# Shaping a minibinder against a Marinifilum GldM protein

Our target was a protein from Marinifilum, annotated as containing the first immunoglobulin-like domain of the gliding motility-associated protein GldM. The site was mostly helical, a stretch of aliphatic and aromatic side chains with polar and charged residues alongside.

The target sequence: MKYLPILLILLLFGCQPNSNIQKQIELQESFIDNKYHLLLSDFHLKYMVNPVKYMGLYDYVEGLKERFDALEAELLLTDGHGDKSKEIVFNYYKMVEPGLNHGYLEDEFKKCKSCINDILLGKSLTRQERKMTVLFLKTFHTTLIENVIAEETWGDFKFNLIRPIIVSDRNKLKLGETYEARVFLTAVDTTRHPIYKIENALVEYGLEGEGIVRFKTNKRGVQKWGGTVIWQKEDGVELELDIEQTYIVE

The starting minibinder, 92 residues long: MPYDVDVDEVYEALMRGDEERLDELFERLKREEGLDRESYIEIAAQLAREFRRTRDPERVALAIYFLLRALFPDDGVTRRMARAYKELREER

Structure prediction before any mutation:
Amino acid sequence: MKYLPILLILLLFGCQPNSNIQKQIELQESFIDNKYHLLLSDFHLKYMVNPVKYMGLYDYVEGLKERFDALEAELLLTDGHGDKSKEIVFNYYKMVEPGLNHGYLEDEFKKCKSCINDILLGKSLTRQERKMTVLFLKTFHTTLIENVIAEETWGDFKFNLIRPIIVSDRNKLKLGETYEARVFLTAVDTTRHPIYKIENALVEYGLEGEGIVRFKTNKRGVQKWGGTVIWQKEDGVELELDIEQTYIVE
Amino acid sequence: MPYDVDVDEVYEALMRGDEERLDELFERLKREEGLDRESYIEIAAQLAREFRRTRDPERVALAIYFLLRALFPDDGVTRRMARAYKELREER
């Protein structure tokens, strides 16, 4: 390497970069990256244990990660100006917006976004300055992910009515027989209703979103009816619950 | 700076790794200036703008620190950063 003596001369004359500031940036980056990676790793484990519960939230967090990784790569590989860089930044901001309410960071995001836009509209940035800009935004990015994950109910049921239900196998008893019933609390979303796929019967929706099943009986003896209740969560995950009920025609 | 905050005093305490002084300064800011989480975000944003204008890397380091204090108040992250800055200053 014929340039090695030149490098040694620069070191001897103290033409080193700002190594103290570089180390500060690296320490801040290490703290934020460690927290970011631990959050993602822990959440990935939660998703693997219960994919149905976490699918929508997992897709959102992966979408955030993908957009931020693209933004980081763009800012580190280019001068951060130009239409491609602006598009990548805009795509990240669009991905952030749905999570702001769940993360309680709307005002914080407005301030961070305004600051980043001002920096990106200025003069071209050095590599160090681009790294600092990314690190500043990554701090917000990591906090958003932490807050959204902590809520855990992203795309879950929104219930606005709680009702007791009593279920008993029998309502006629002989003196001395034991009565048995089960009592449940149910939660109802009166703004949405499940899909009721009931075999050989039409289902009408009641005022509270319940399924009303009606059919004429045409056979004596012990009969049964059933089907599937399907609930489609806001994240697109479907819950399918089989139901079956026995009745007697005399 | 939209707030009466001695950012140089915060910076000096951070570079000394003086965790007790940093806690004291931020409690004073809450009590005397009425500063809250949103205020710390705005201070961080202003420091980042000052970094762009002046190219002073101390302003970015402070911006990130204020943002971390605002967004991770109950975490040991800011204490670990103060300790790391103290160790960095002591290395030769």
């Amino acid at each position: 390497m014929k340039y090695l003596p030149i490098l040694l001369i620069l070191l001897l004359f103290g033409c080193q970069p700002n190594s103290n500031i570089q180390k500060q940036i690296e320490l801040q980056e290490s703290f934020i990256d460690n927290k970011y990676h631990l959050l993602l790793s822990d959440f990935h484990l939660k998703y693997m244990v219960n994919p149905v519960k976490y699918m929508g939230l997992y897709d959102y967090v992966e979408g955030l990660k993908e957009r931020f990784d693209a933004l980081e790569a763009e800012l580190l590989l280019t001068d951060g100006h130009g239409d491609k860089s602006k598009e990548i930044v805009f795509n990240y901001y669009k991905m952030v917006e749905p999570g702001l309410n769940h993360g309680y960071l709307e005002d914080e995001f407005k301030k961070c976004k305004s600051c980043i836009n001002d920096i990106l509209l200025g003069k071209s940035l050095t590599r160090q300055e681009r790294k600092m800009t990314v690190l500043f935004l990554k701090t917000f990015h990591t906090t958003l992910i932490e807050n959204v994950i902590a809520e855990e109910t992203w795309g879950d049921f929104k219930f606005n009515l709680i009702r007791p239900i009593i279920v008993s196998d029998r309502n006629k008893l002989k003196l001395g027989e034991t009565y048995e019933a089960r009592v449940f609390l149910t939660a109802v979303d009166t703004t949405r209703h499940p899909i009721y796929k009931i075999e050989n019967a039409l289902v009408e929706y009641g005022l509270e979103g319940e399924g009303i099943v009606r059919f004429k009986t045409n056979k004596r003896g012990v009969q049964k009816w059933g089907g599937t209740v399907i609930w489609q969560k806001e994240d697109g995950v479907e819950l399918e619950l089989d139901i079956e009920q026995t009745y007697i025609v005399e | 700076m939209p707030y009466d905050v001695d950012v140089d005093e915060v910076y000096e305490a951070l570079m000394r790794g003086d965790e007790e002084r940093l806690d004291e300064l931020f409690e004073r800011l809450k009590r005397e200036e009425g500063l809250d989480r949103e205020s710390y975000i705005e201070i961080a944003a202003q420091l980042a703008r000052e970094f762009r204008r002046t190219r002073d890397p101390e302003r970015v380091a402070l911006a990130i620190y204020f943002l971390l204090r605002a967004l991770f108040p109950d975490d040991g992250v800011t204490r670990r950063m103060a300790r790391a800055y103290k160790e960095l200053r002591e290395e030769r």

Every structure and every outcome here came from computed models of the complex, and nothing was measured. Each step began from the best design up to that point, the parent sequence, and all changes were made in the binder.

## Step 1: p.Phe51Lys

The opening change, p.Phe51Lys, was predicted to be very harmful. On binder helix 3, Phe51 had rested against target Glu129 and Met132, whereas the lysine variant could not be placed reliably. A charged tip was probably a poor substitute for an aromatic ring beside methionine.

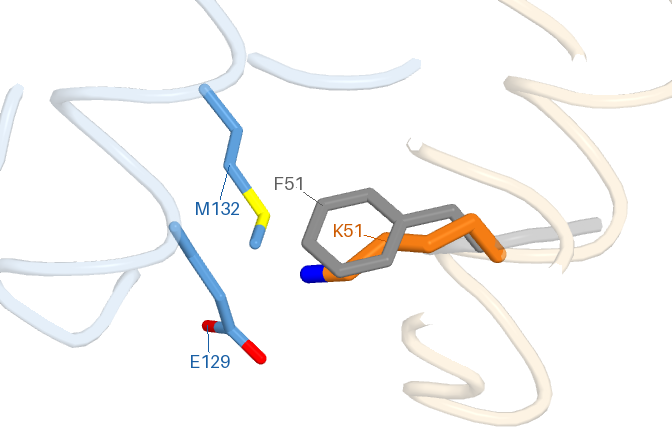
Here p.Phe51Lys is overlaid on the parent pose near target Glu129 and Met132, with the old side chain gray, the new one orange and target residues blue. Only one of the repeated predictions is pictured each time, with dashes for its possible hydrogen bonds; the text goes by what most predictions agree on, which may be fewer bonds.

## Step 2: p.Ala61Asp and p.Leu67Val

Together, p.Ala61Asp and p.Leu67Val scored far below the parent sequence. On binder helix 4, Ala61 had made a backbone hydrogen bond to target Gln28, and Leu67 had touched target Phe136 and Thr139. No trustworthy complex emerged for the variant. The added charge, the shorter hydrophobic side chain, or both could have been responsible.

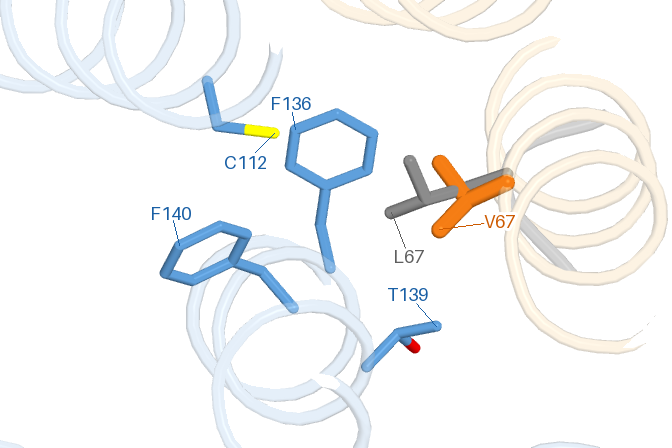
The p.Leu67Val change is laid onto the parent pose among target Cys112, Phe136, Thr139 and Phe140.

## Step 3: p.Ala84Ile

On helix 5, p.Ala84Ile was computed to be unfavorable. The alanine had only grazed target Leu27, and with isoleucine the binder's placement became uncertain. Perhaps there was too little room for a branched side chain.

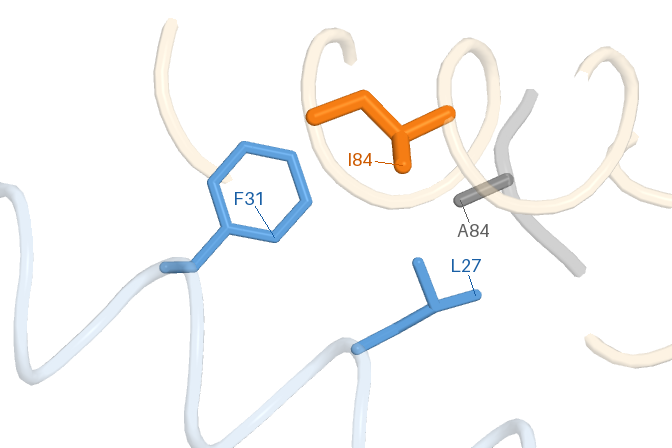
Binder p.Ala84Ile appears beside target Leu27 and Phe31.

## Step 4: p.Ala61Ile

On helix 4, p.Ala61Ile was expected to enhance affinity greatly. The isoleucine kept alanine's backbone hydrogen bond to target Gln28 and also reached target Ile21 and Ile25, which suggested that it covered a hydrophobic patch alanine had left open. Elsewhere, binder Arg55 gained a hydrogen bond to the backbone of target Ser124, while binder Phe51 lost touch with target Met132. This variant became the parent sequence.

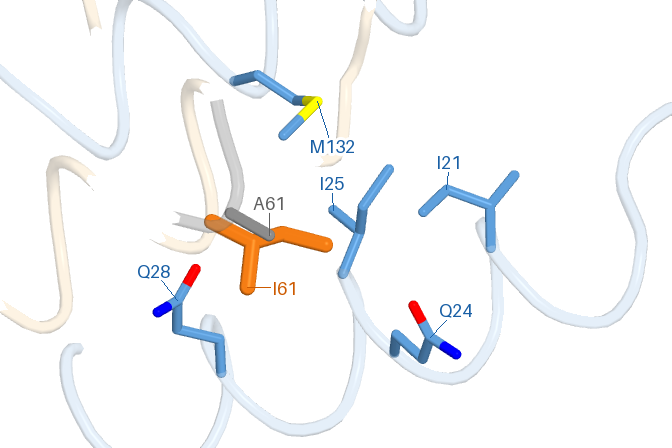
Target Ile21, Gln24, Ile25, Gln28 and Met132 are drawn around p.Ala61Ile.

## Step 5: p.Glu38Asp and p.Arg80Trp

The pair p.Glu38Asp and p.Arg80Trp scored below the parent sequence. Binder Glu38, on helix 3, had formed a salt bridge with target Lys111. The shorter aspartate still touched that lysine but lost the bridge, and it sat near target Glu108 as well as Asp107. On helix 5, tryptophan met target Phe31, as arginine had. Poorer charge pairing was a plausible cause, although neither change was tested alone.

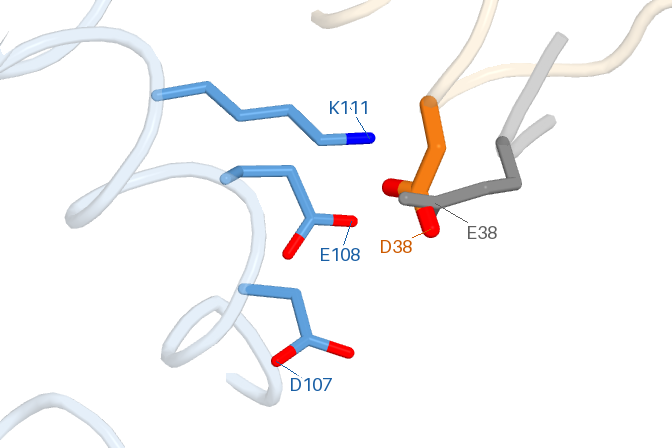
Binder p.Glu38Asp is shown with target Asp107, Glu108 and Lys111.

## Step 6: p.Arg37Glu and p.Ala84Ser

Combining p.Arg37Glu with p.Ala84Ser was expected to reduce affinity sharply. In the parent sequence, binder Arg37 on helix 3 formed a salt bridge with target Glu108, and binder Ala84 lay against target Leu27 and Phe31. The variant had no dependable pose. It may have suffered from setting acid against acid, from bringing a hydroxyl to a nonpolar surface, or from both.

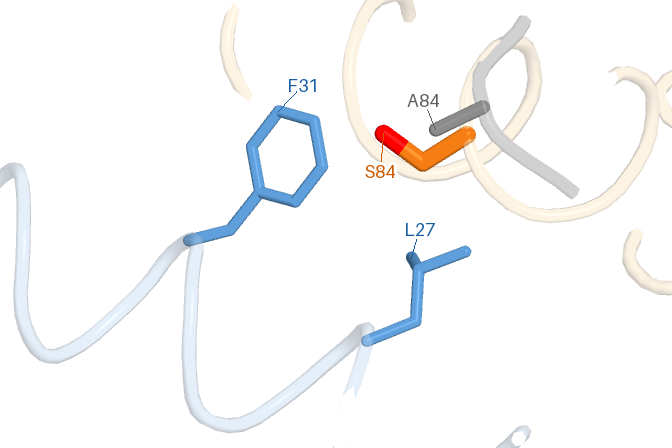
Superimposed on the parent pose, p.Ala84Ser appears with target Leu27 and Phe31.

## Step 7: p.Ala45Asn

Next came p.Ala45Asn on helix 3, computed to be strongly unfavorable. Alanine had just brushed target Lys111 and Cys115, while asparagine pressed against the lysine. Binder Arg37 lost its salt bridge to target Glu108, and binder Arg49 lost its hydrogen bond to target Ser114 and came near the like charge of target Lys111. The larger side chain seemed to have unsettled its neighbors.

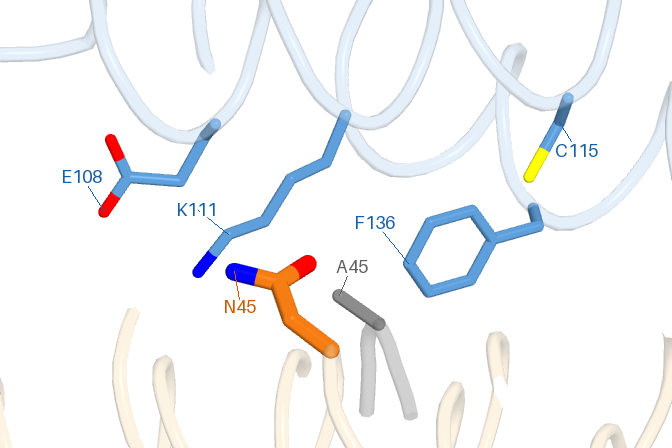
Target Glu108, Lys111, Cys115 and Phe136 accompany p.Ala45Asn.

## Step 8: p.Ala48Glu

One helical turn along, p.Ala48Glu scored far below the parent sequence. Alanine had contacted target Cys115 and Phe136, and glutamate kept only the latter. Binder Arg49 also lost its contacts with target Ser114, Cys115 and Asp118. A carboxylate is costly to remove from water, and this nonpolar spot probably offered little in return.

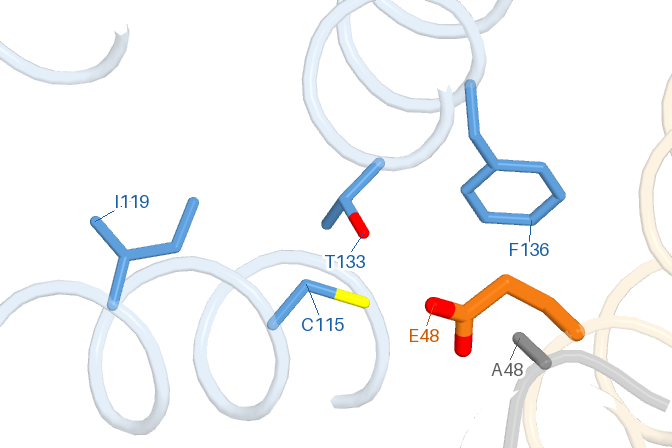
Binder p.Ala48Glu is drawn with target Cys115, Ile119, Thr133 and Phe136.

## Step 9: p.Ala84Leu

Back on helix 5, p.Ala84Leu was predicted to be very harmful. Leucine touched target Leu27 and Phe31 just as alanine had, so the local contacts did not explain the result. Farther away, the salt bridge from binder Arg49 to target Asp118 disappeared. Taken with the isoleucine result, this hinted that extra bulk here disturbed how the binder sat.

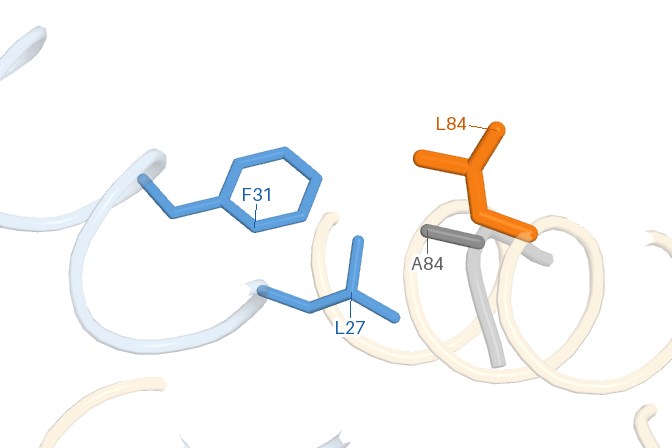
The close-up shows p.Ala84Leu next to target Leu27 and Phe31.

## Step 10: p.Met15Pro and p.Arg80Ser

The changes p.Met15Pro and p.Arg80Ser were together expected to reduce affinity greatly. Binder Met15, on helix 1, had leaned on target Gln24, which proline hardly reached, and binder Tyr11 lost its hydrogen bond to that same glutamine. Serine gave up arginine's contact with target Phe31 and found no stable replacement. Proline also tends to disrupt helices, but the two changes could not be weighed separately.

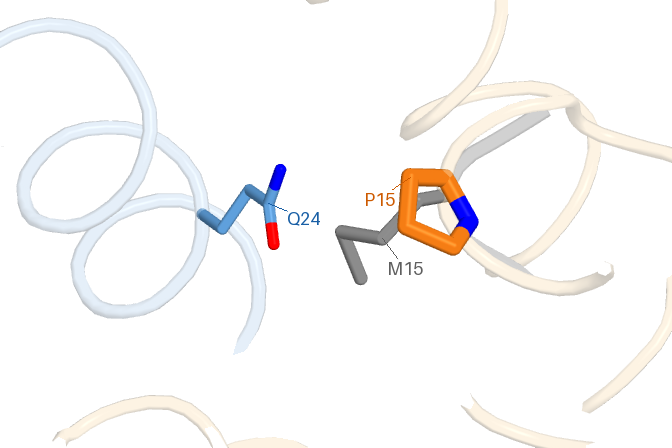
Binder p.Met15Pro is pictured with target Gln24.

## Step 11: p.Met15Val

At the same helix 1 position, p.Met15Val was predicted to be harmless, scoring about level with the parent sequence. Valine made only glancing contact with target Gln24, so methionine's closer packing apparently contributed little. With no clear gain, the change was not kept.

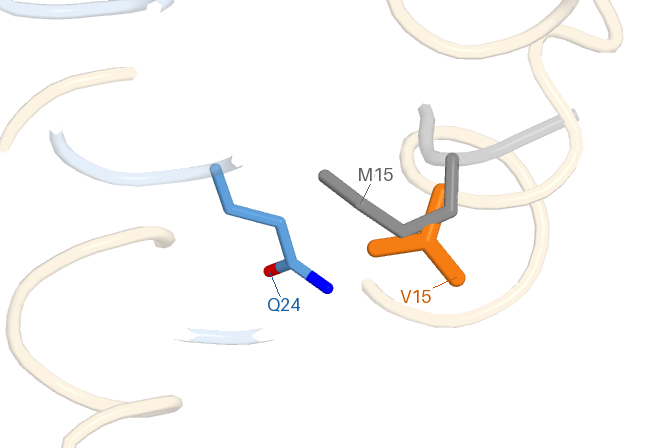
Target Gln24 is shown alongside p.Met15Val.

## Step 12: p.Ala48Met and p.Leu68Gln

With p.Ala48Met and p.Leu68Gln, the design scored far above the parent sequence. Methionine retained alanine's contacts with target Cys115 and Phe136 and added target Ile119 and Thr133. On helix 4, binder Leu68 had rested on target Thr139, whereas glutamine merely skimmed target Gln28, Ile32 and Thr139.

A flexible, nonpolar side chain filling the spot where glutamate had fared poorly was an appealing explanation, but no variant isolated it. Binder Arg49 lost its polar links to target Ser114 and Asp118 here too, so those appeared dispensable. Both changes were carried forward.

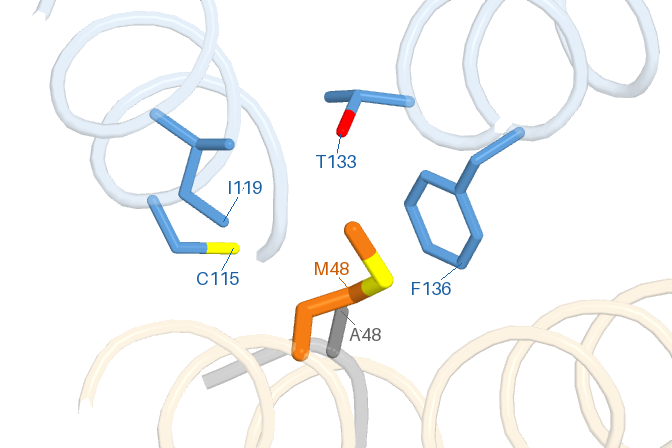
Binder p.Ala48Met appears among target Cys115, Ile119, Thr133 and Phe136.

## Step 13: p.Met81Glu

On helix 5, p.Met81Glu was predicted to be helpful. Methionine had touched target Gln28 and Phe31, and glutamate kept only Phe31, which did not in itself explain a gain. The benefit may have come from adjustments elsewhere: binder Met48 reached target Ile116, binder Leu67 met target Cys112, and binder Arg52 formed a salt bridge with target Asp118. The change joined the parent sequence.

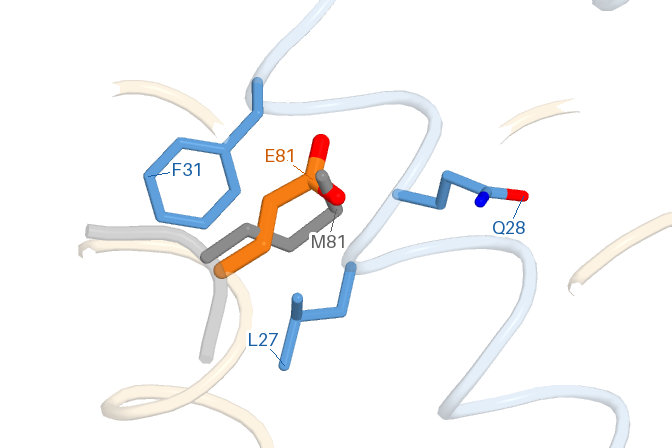
Target Leu27, Gln28 and Phe31 are displayed with p.Met81Glu.

## Step 14: p.Arg52Ala and p.Leu71Gln

Pairing p.Arg52Ala with p.Leu71Gln was computed to be highly unfavorable. On helix 3, alanine preserved arginine's contact with target Ile119 but could not bridge to target Asp118. On helix 4, leucine had nestled against target Glu108, Phe140 and Thr143, while glutamine held only the threonine, adding a hydrogen bond to it. That bond apparently did not make up for the lost charge pair, the lost packing, or both.

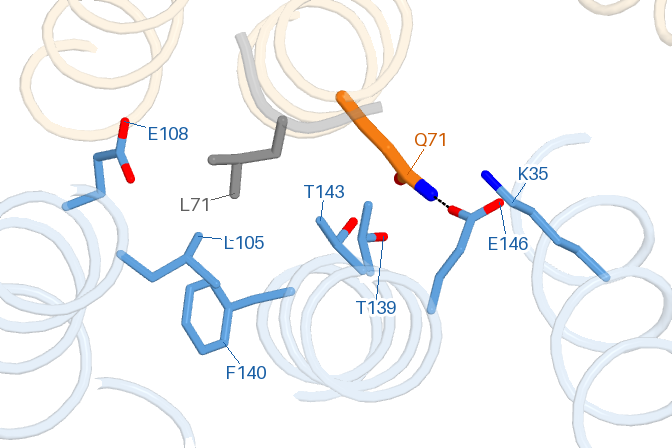
Binder p.Leu71Gln is shown with target residues including Glu108, Thr139, Phe140 and Thr143.

## Step 15: p.Leu88Ala

The change p.Leu88Ala was expected to reduce affinity. From helix 5, leucine had spanned target Lys23, Gln24 and Leu27, but alanine made no lasting contact, and binder Ala84 also parted from target Leu27. The leucine's reach probably helped seat this end of the helix.

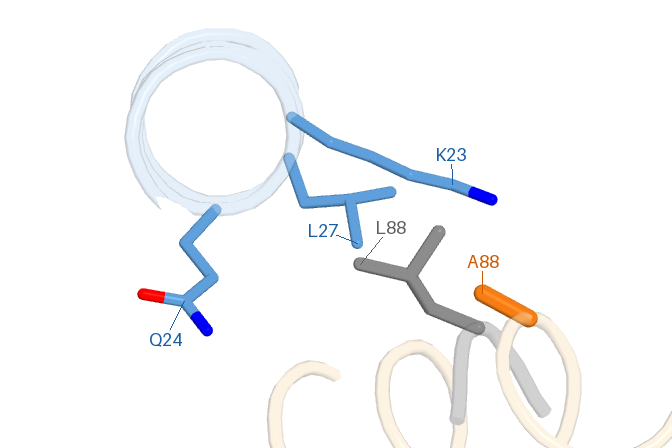
Target Lys23, Gln24 and Leu27 appear beside p.Leu88Ala.

## Step 16: p.Ala45Asn and p.Leu71Gln

In combination, p.Ala45Asn and p.Leu71Gln scored far below the parent sequence. Binder Ala45 had lain against target Cys115, and binder Leu71 against target Glu108, Phe140 and Thr143. The variant gave no reliable arrangement to inspect. Both changes put polar amides in place of nonpolar side chains, but since asparagine had been strongly unfavorable alone, glutamine's share remained unclear.

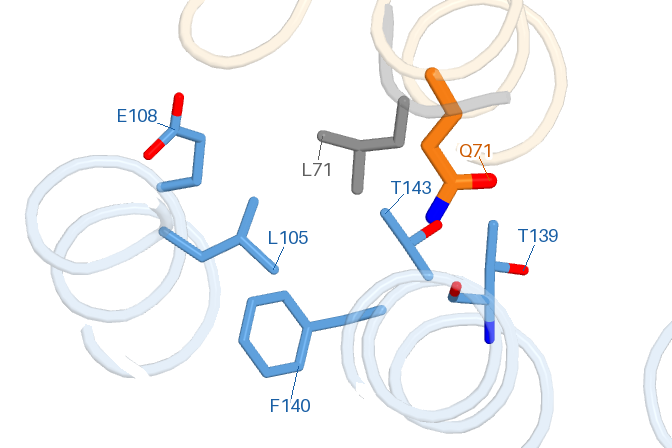
Overlaid on the parent pose, p.Leu71Gln is drawn with target Leu105, Glu108, Thr139, Phe140 and Thr143.

## The resulting design

The best design came from step 13 and carried p.Ala48Met, p.Ala61Ile, p.Leu68Gln and p.Met81Glu. It scored far above the starting design, and its interface was predicted with confidence.

Its sequence: MPYDVDVDEVYEALMRGDEERLDELFERLKREEGLDRESYIEIAAQLMREFRRTRDPERVILAIYFLQRALFPDDGVTRREARAYKELREER

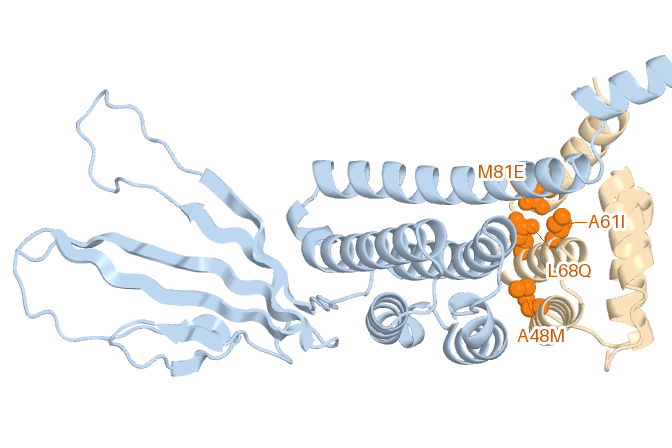
The whole final complex is shown with the target pale blue, the binder pale orange and the side chains that differ from the start as orange spheres.

## What this target wanted from a binder

The predictions favored a hydrophobic center on binder helices 3 and 4. The clearest single lesson was binder Ile61, which reached target Ile21 and Ile25. Binder Met48, favored in combination with Gln68, joined binder Ile64 and Leu67 around target Phe136, while the binder's aromatic Phe51 and aliphatic Leu71 extended the packing. On binder helix 5, the models preferred a small alanine at 84, a full leucine at 88 and, for less obvious reasons, glutamate at 81.

Around that center, the favored design paired opposite charges: binder Arg37, Glu42, Arg52 and Arg55 with target Glu108, Lys111, Asp118 and Glu129, respectively. None of those binder residues was changed on its own. Binder position 15 accepted either methionine or valine.

The predictions argued against lysine at binder position 51, glutamate at 48, asparagine at 45, bulky side chains at 84 and shortening at 88. Aspartate at 61, glutamate at 37, proline at 15 and glutamine at 71 were also suspect, though seen only in paired changes. Overall, the models favored added nonpolar bulk where it reached new hydrophobic surface on the target, with binder positions 45 and 84 kept small.